Client: The target is the toxin glutamine deamidase domain-containing protein from Fannyhessea vaginae.

Target sequence: MGAFRGAKTDVVGARTRKKAEENLVNKMKSYGEGSRAIVCVQWNGNASGHVFNAEYKNSKMFYRDAQTGKNVNIQHYLSMARPQSVGLVRTDNLRLSDRIRNFVTQTRR

Starting nanobody sequence: EVQLLESGGGEVQPGGSLRLSCAASGFTFSNYFMSWYRQAPGKQREWVSIISLGGSTAYAESVKGRFTISRDNAKNTLYLQMSSLRAEDTAVYYCARFPLGFPDDDDDDFYDYWGQGTLVTVKP

In silico complex, binder last:
């Protein structure tokens, strides 16, 4: 049974980890105060990856490991990641219209 | 091409359990983050859970502690084990391939893909 192609994912990766972090922060700011997302990274040097929580609150970024709940040093995590392989999944309800997608049936490739 | 086939939905009483499966083909399953979404009648689609290539997971707060996402890369299959089901879990559940990285604008590998869904009904 075929799959339906949806919208392009919010992509925050970049060629450098510094720029990837800037893109991440700017994207979260654009979502607004109180926004939350899951950050998805692929580790450099293998096919493994990791997910962790991000929250933008009181004009600051907070990062927490999704499984342990412990604070994350974002620069440390990004130093181990492929900076081009960073994505976001919004998890808050602040702008529900931004997360509504109609299914689009499309032949790919 | 990309194919995602959800199964395992059905009717269940509150407090019950179901296991959803998503059979994937047409791409290298082990190279992608995979996720579940759901859409209740008359409501917007919401994210449920995501799993990384290496098995790291995250969950929507409404399902944390009750749902478990897992994958079997040898079988190209994504799973969602649901327990302690509630009426508000009634929805069509969608398997989705989550793209990785910072894509070029023309690279289809950077788009979400969804299956047609499987209906879960939790009886009143």
């Amino acid at each position: 049974m075929g799959a339906f192609r949806g919208a392009k994912t919010d992509v925050v990766g970049a060629r450098t980890r510094k720029k990837a972090e800037e893109n991440l922060v700017n994207k979260m700011k654009s979502y607004g105060e109180g926004s939350r997302a899951i950050v998805c990274v692929q580790w450099n040097g293998n096919a493994s990856g990791h997910v962790f929580n991000a929250e933008y609150k009181n004009s600051k970024m907070f990062y927490r490991d999704a499984q342990t709940g412990k604070n994350v040093n974002i620069q440390h995590y990004l130093s181990m990641a492929r900076p081009q392989s960073v994505g976001l999944v919004r998890t808050d309800n602040l702008r529900l219209s931004d997360r509504i997608r109609n299914f689009v049936t499309q032949t790919r490739r | 091409e990309v194919q995602l086939l959800e199964s395992g939905g059905g009717e269940v009483q509150p407090g019950g359990s179901l296991r959803l499966s998503c059979a994937a083909s047409g791409f290298t399953f082990s190279n992608y983050f995979m996720s579940w979404y759901r859409q209740a009648p008359g409501k917007q689609r919401e994210w449920v859970s995501i799993i990384s290539l290496g098995g790291s997971t995250a969950y929507a707060e409404s399902v944390k502690g009750r749902f478990t996402i897992s994958r079997d890369n040898a079988k190209n299959t994504l799973y969602l084990q649901m327990s302690s089901l509630r009426a508000e879990d009634t929805a069509v559940y969608y398997c989705a391939r989550f793209p990785l990285g910072f894509p070029d604008d023309d690279d289809d590998d950077f788009y979400d893909y969804w299956g047609q869904g499987t209906l879960v009904t939790v009886k009143p």

Consultant: All structures and binding outcomes here are computed predictions, not measurements.

Client: In the first trial, how would binding shift if the nanobody took on F33M and F102M?

Consultant: It is predicted to weaken. F33 in CDR1 rests against target C40, V41, G49 and V51, while F102 in CDR3 has no steady partner. The variant cannot be placed reliably, and neither replacement can be blamed alone. The starting design remains the parent sequence, the best so far, on which the next trial builds.

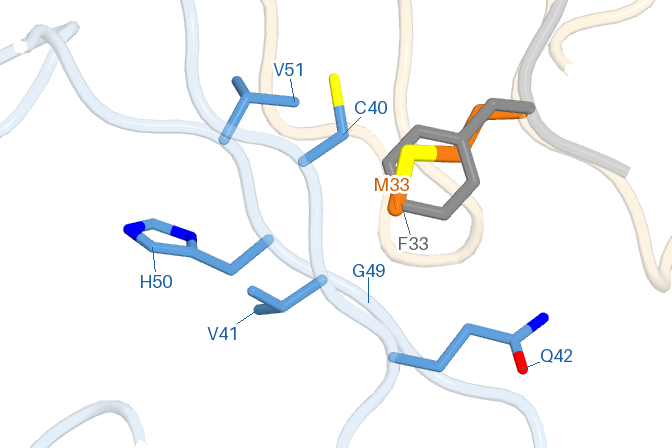
F33M is shown near target C40, V41, G49 and V51, with the old side chain gray, the new one orange and target residues blue. Only one of the repeated predictions is pictured each time, with dashes for its possible hydrogen bonds; only those that persist from model to model count as bonds in the text.

Client: Does pairing F110W with Y113F raise, lower or preserve binding?

Consultant: It lowers predicted binding. In CDR3, F110 only grazes target K8 and T9, while Y113 lies against target A3 and R5. The added bulk or the missing hydroxyl could be responsible, but the new contacts are uncertain.

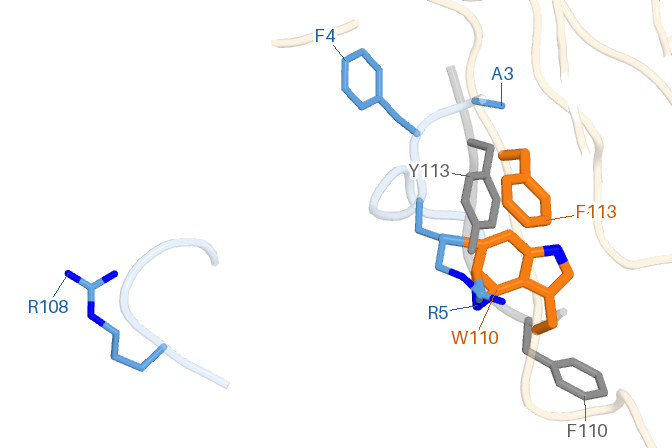
Y113F and F110W are shown with target A3, F4, R5 and R108.

Client: Do F33L and I50V reduce affinity for the target?

Consultant: Yes, modelled affinity decreases. Leucine removes the ring that meets target C40 and V51, and valine shortens a CDR2 side chain that scarcely reaches the same patch. Looser hydrophobic packing is plausible, though there is no dependable structure to confirm it.

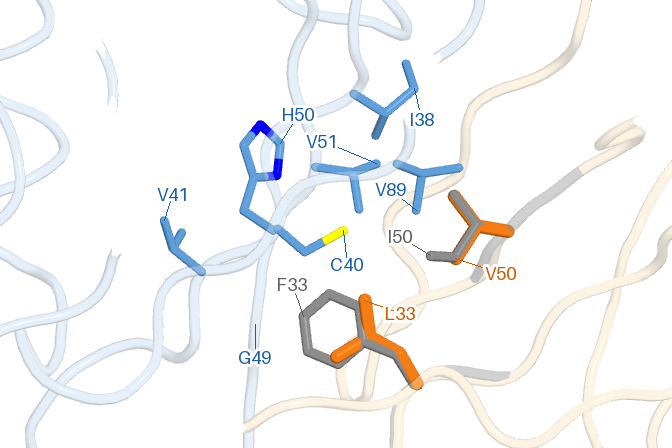
F33L and I50V are shown with target I38, C40, V51 and V89.

Client: How would binding shift with F110P alone?

Consultant: It is expected to weaken. The faint contacts of F110 with target K8 and T9 hardly explain this, and the variant's placement is unclear. Proline restricts the backbone and removes its amide hydrogen, which may disturb CDR3.

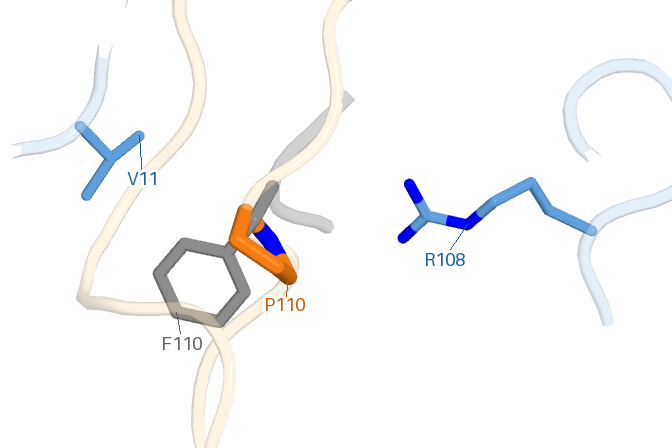
F110P is shown with target V11 and R108.

Client: Tell me whether F33S raises, lowers or preserves binding.

Consultant: It lowers it in the prediction, leaving no trustworthy arrangement of the complex. This trial isolates binder position 33. A small, polar serine probably cannot cover target C40, V41 and V51 as phenylalanine does.

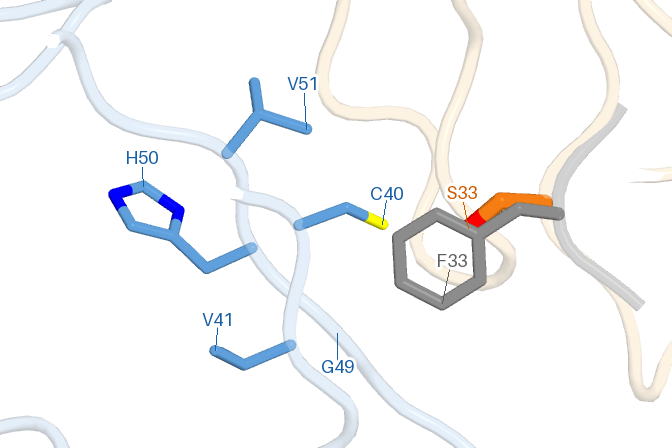
F33S is shown with target C40, V41, G49 and V51.

Client: Does S56R reduce affinity?

Consultant: Yes, computed affinity falls. S56 in CDR2 sits against target H50 and hydrogen-bonds to it. Where arginine would settle is uncertain, but its long, charged side chain may not fit a spot suited to a short hydroxyl-bearing one.

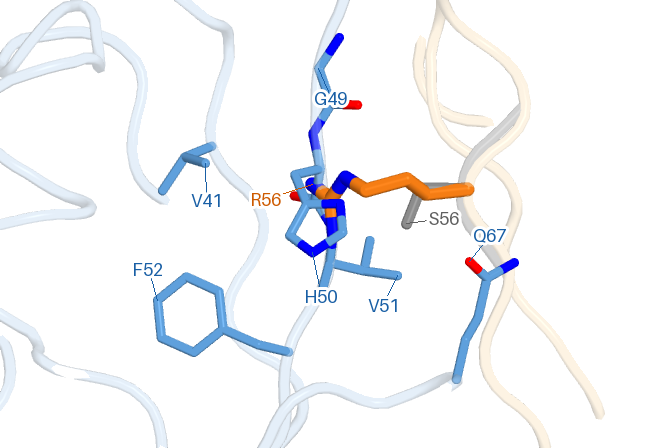
S56R is shown with target H50, V51 and Q67.

Client: What would happen to binding with S56Q and Y111D?

Consultant: It is predicted to weaken, with the new contacts unresolved. Glutamine may be too long to reproduce serine's bond to target H50. Aspartate removes the CDR3 ring that lies along target R5, A7 and K8. Either replacement could account for the loss.

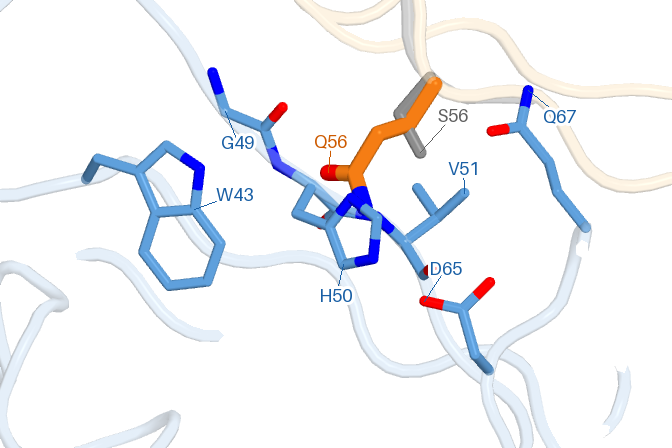
S56Q is shown with target H50, V51 and Q67.

Client: Does D105F raise, lower or preserve binding?

Consultant: It lowers modelled binding. D105 in CDR3 has no lasting target contact, and the variant has no reliable placement, so contacts do not explain the result.

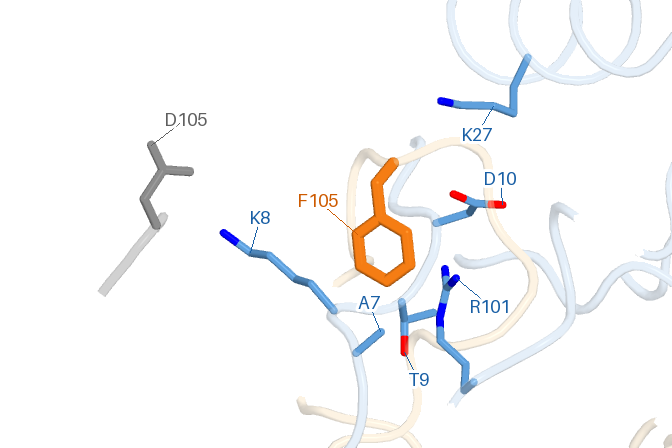
D105F is shown with target K8, T9, D10 and K27.

Client: Do L53W and S56V reduce affinity?

Consultant: Yes, predicted affinity drops. In CDR2, L53 leans on target A47 and S48, where tryptophan may be too bulky. Valine lacks the hydroxyl that S56 offers target H50. Both explanations are inferences, since the variant's geometry is uncertain.

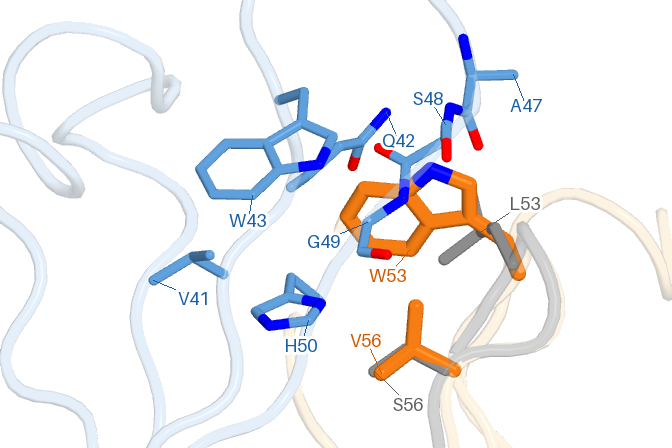
L53W and S56V are shown with target A47, S48, G49 and H50.

Client: How would binding respond to S52R and D104Y?

Consultant: It is expected to weaken. S52 in CDR2 hydrogen-bonds to the backbone of target G49, whereas D104 in CDR3 has no consistent partner. Arginine could crowd that close approach, but the complex is poorly defined and the two effects cannot be separated.

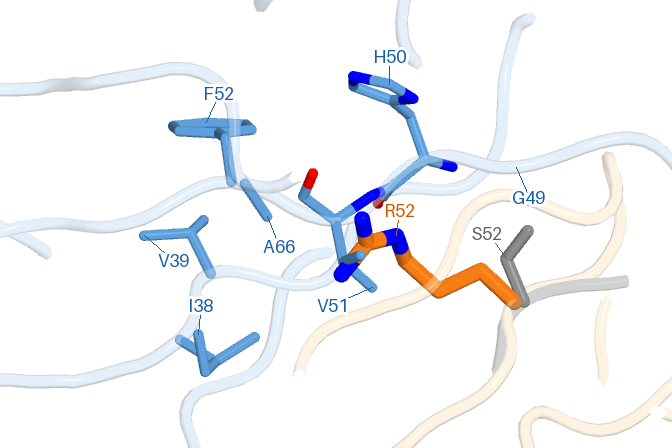
S52R is shown with target G49, H50 and V51.

Client: Would F33I with F102L raise, lower or preserve binding?

Consultant: The pair lowers predicted binding and yields no dependable contacts. F102 has no steady contact to lose, while F33 covers the patch around target C40 and V51. The result fits a preference for a ring at binder position 33, without isolating it.

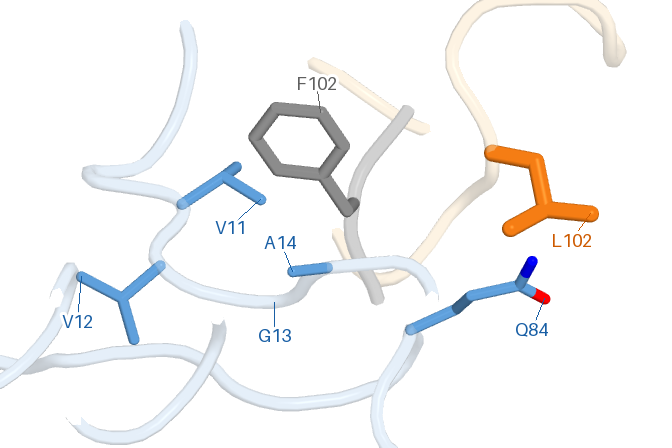
F102L is shown with target V11, G13, A14 and Q84.

Client: Does P99F reduce affinity?

Consultant: No, predicted affinity increases, and P99F enters the parent sequence. P99 in CDR3 rests on target T9, whereas phenylalanine only brushes target T9 and V11. Binder Q44 gains a hydrogen bond to the backbone of target S97, but binder E1 loses its packing and salt bridge with target R108, and binder T57 loses its bond to target Q67. These contacts do not clearly explain the gain; removing proline may let the loop settle differently.

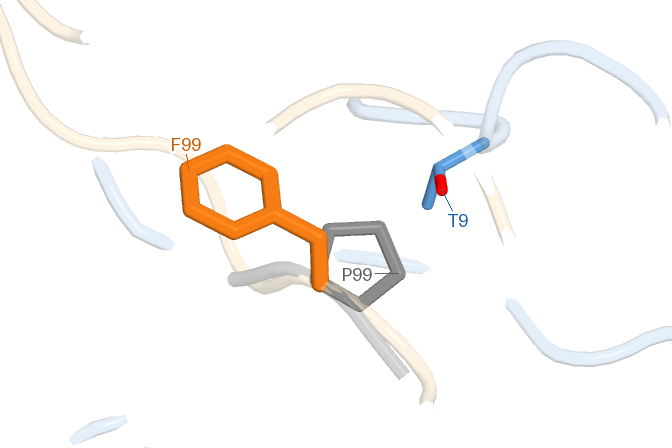
P99F is shown with target T9.

Client: How would binding shift if this parent sequence took on G54Y and Y113L?

Consultant: It is predicted to weaken sharply, with no credible placement. G54 in CDR2 skims target S48 and G49, where tyrosine may lack room or strain the turn. Y113L also removes the ring that meets target A3 and R5.

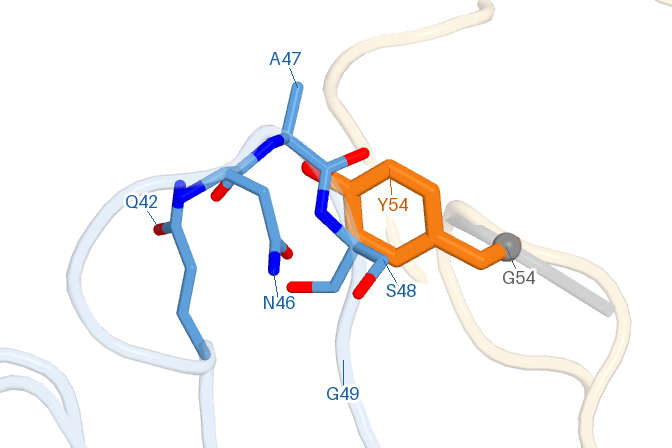
G54Y is shown with target A47, S48 and G49.

Client: Do F102T and F110G raise, lower or preserve binding?

Consultant: They roughly preserve computed binding, and the parent sequence stays. In that parent, F102 now lies against target Q42 and R82, while F110 contacts target K8 and bonds through its backbone to target T9. The new threonine only grazes target Q42, and the glycine target K8. Binder Q44 also loses its bond to target S97, and binder D108 its salt bridge to target R5. The contacts do not explain why these losses cost so little.

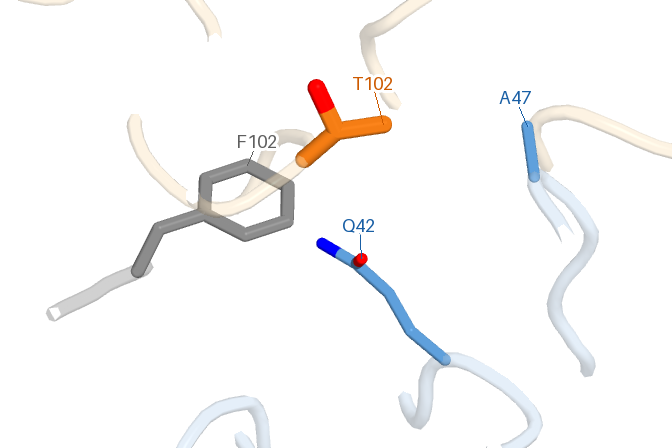
F102T is shown with target Q42 and A47.

Client: Do F33V and L100S reduce affinity?

Consultant: Yes, modelled affinity decreases. F33 covers target C40 and V51, and L100 in CDR3 meets target C40, S85 and V86. The new contacts are unknown, but shrinking both side chains probably leaves this largely nonpolar surface underfilled.

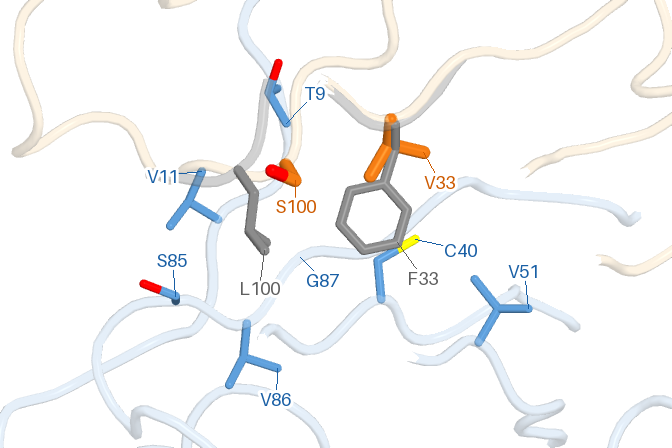
L100S and F33V are shown with target C40, V51, S85 and V86.

Client: How would binding change with L53N alone?

Consultant: It is predicted to weaken greatly. L53 rests against target S48, and the asparagine variant cannot be positioned with confidence. In this parent sequence, the polar amide may give up leucine's packing without securing hydrogen bonds in return.

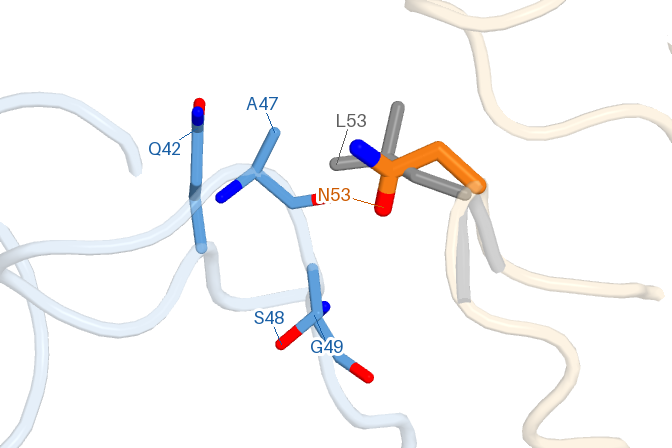
L53N is shown with target Q42, A47, S48 and G49.

Client: Tell me whether S52D with G54N raises, lowers or preserves binding.

Consultant: It lowers predicted binding by a wide margin. S52 bonds to the backbone of target G49, and G54 lightly touches target S48 and G49. Added charge and bulk may be hard to accommodate so close to the target backbone, though the resulting arrangement is unclear.

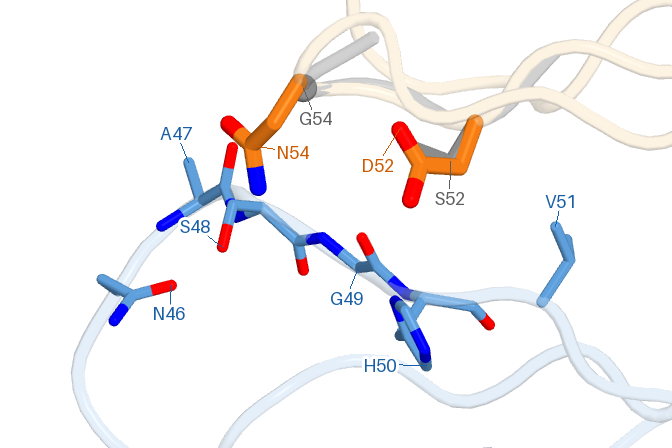
S52D and G54N are shown with target S48, G49 and H50.

Client: Does L53N together with L100F reduce affinity?

Consultant: No, predicted affinity increases greatly, and both replacements join the parent sequence. Where L53 leans on target S48, N53 hydrogen-bonds to the backbone of target A47 and G49. Where L100 meets target C40, S85 and V86, F100 lies against target C40, Q42 and G87.

Since L53N alone fares far worse, L100F makes the difference between those two variants. Its larger ring may seat the nanobody so that asparagine can reach its partners. L100F is not tried alone, so whether N53 adds anything beside it is unknown.

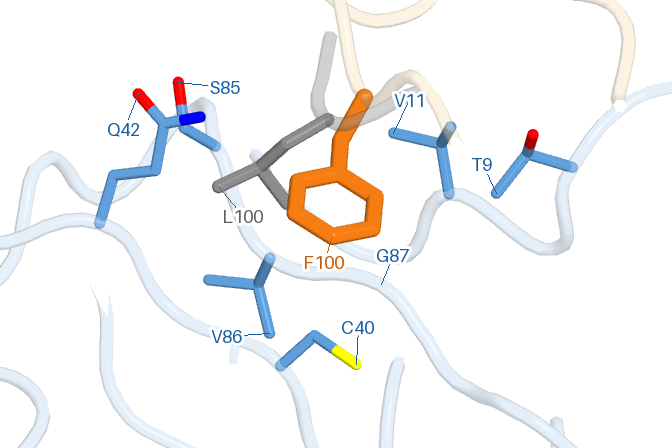
L100F is shown with target C40, Q42, S85, V86 and G87.

Client: How would binding shift with F99E and D104E?

Consultant: It is predicted to strengthen, and both replacements are kept. The backbone hydrogen bond from binder position 99 moves from target T9 to K8. E104 just reaches target G13 and N23, whereas D104 has no steady contact.

Binder F33 gains contact with target Q42, binder F98 with target G87, and binder G101 forms a backbone bond with target G13. Binder D108 loses its salt bridge to target R5, and binder F110 its bonds to target T9. This suggests that CDR3 resettles, but neither glutamate can take sole credit.

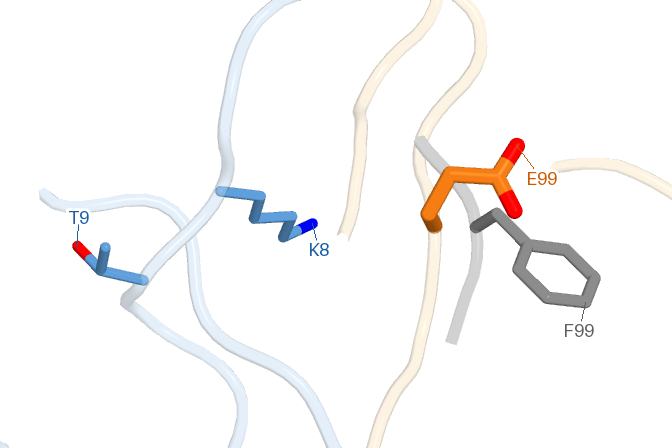
F99E is shown with target K8 and T9.

Client: Which design ranks best overall?

Consultant: The one carrying L53N, P99E, L100F and D104E relative to the start. Its predicted binding is far better than the starting design's, and its interface is modelled with confidence.

Final sequence: EVQLLESGGGEVQPGGSLRLSCAASGFTFSNYFMSWYRQAPGKQREWVSIISNGGSTAYAESVKGRFTISRDNAKNTLYLQMSSLRAEDTAVYYCARFEFGFPEDDDDDFYDYWGQGTLVTVKP

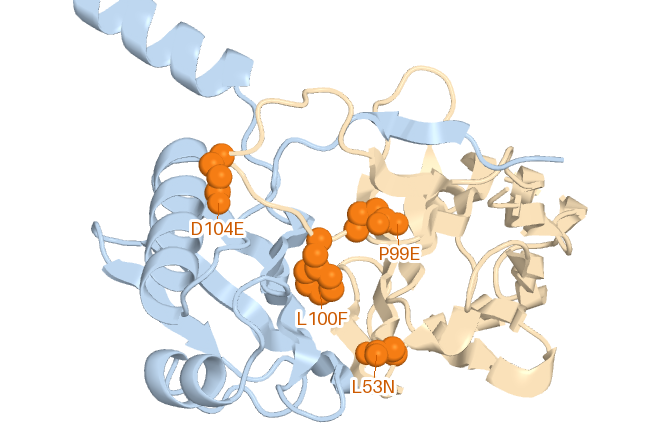
The whole final complex is shown with the target pale blue, the binder pale orange and side chains that differ from the start as orange spheres.

Client: What does this target want from a binder?

Consultant: The predictions favor aromatic cover over the target's strands. Binder F33, F98 and F100 surround target C40, while framework W47 lies on target I38, V89 and T91. Of these, only positions 33 and 100 are varied, so the case for the others rests on contacts alone.

In CDR2, they favor compact hydrogen-bonding side chains: S52 for target G49 and S56 for target H50, with glycine kept at binder position 54. N53 is favored only alongside F100.

Backbone pairing also carries the modelled interface, joining binder V2, W114, D112, F110 and G101 to target A3, F4, G6, K8 and G13, respectively. Binder Y111 and Y113 lie against target R5, and binder D112 forms a salt bridge with target K8. At binder position 99, the better designs have either phenylalanine or glutamate, suggesting that backbone freedom matters more than side-chain type.

The predictions argue against proline at binder positions 99 and 110, losing the ring at 33, and enlarging 56. On the evidence of paired replacements only, they also discourage enlarging 52 or 54, shrinking 100, and giving up the tyrosines at 111 and 113.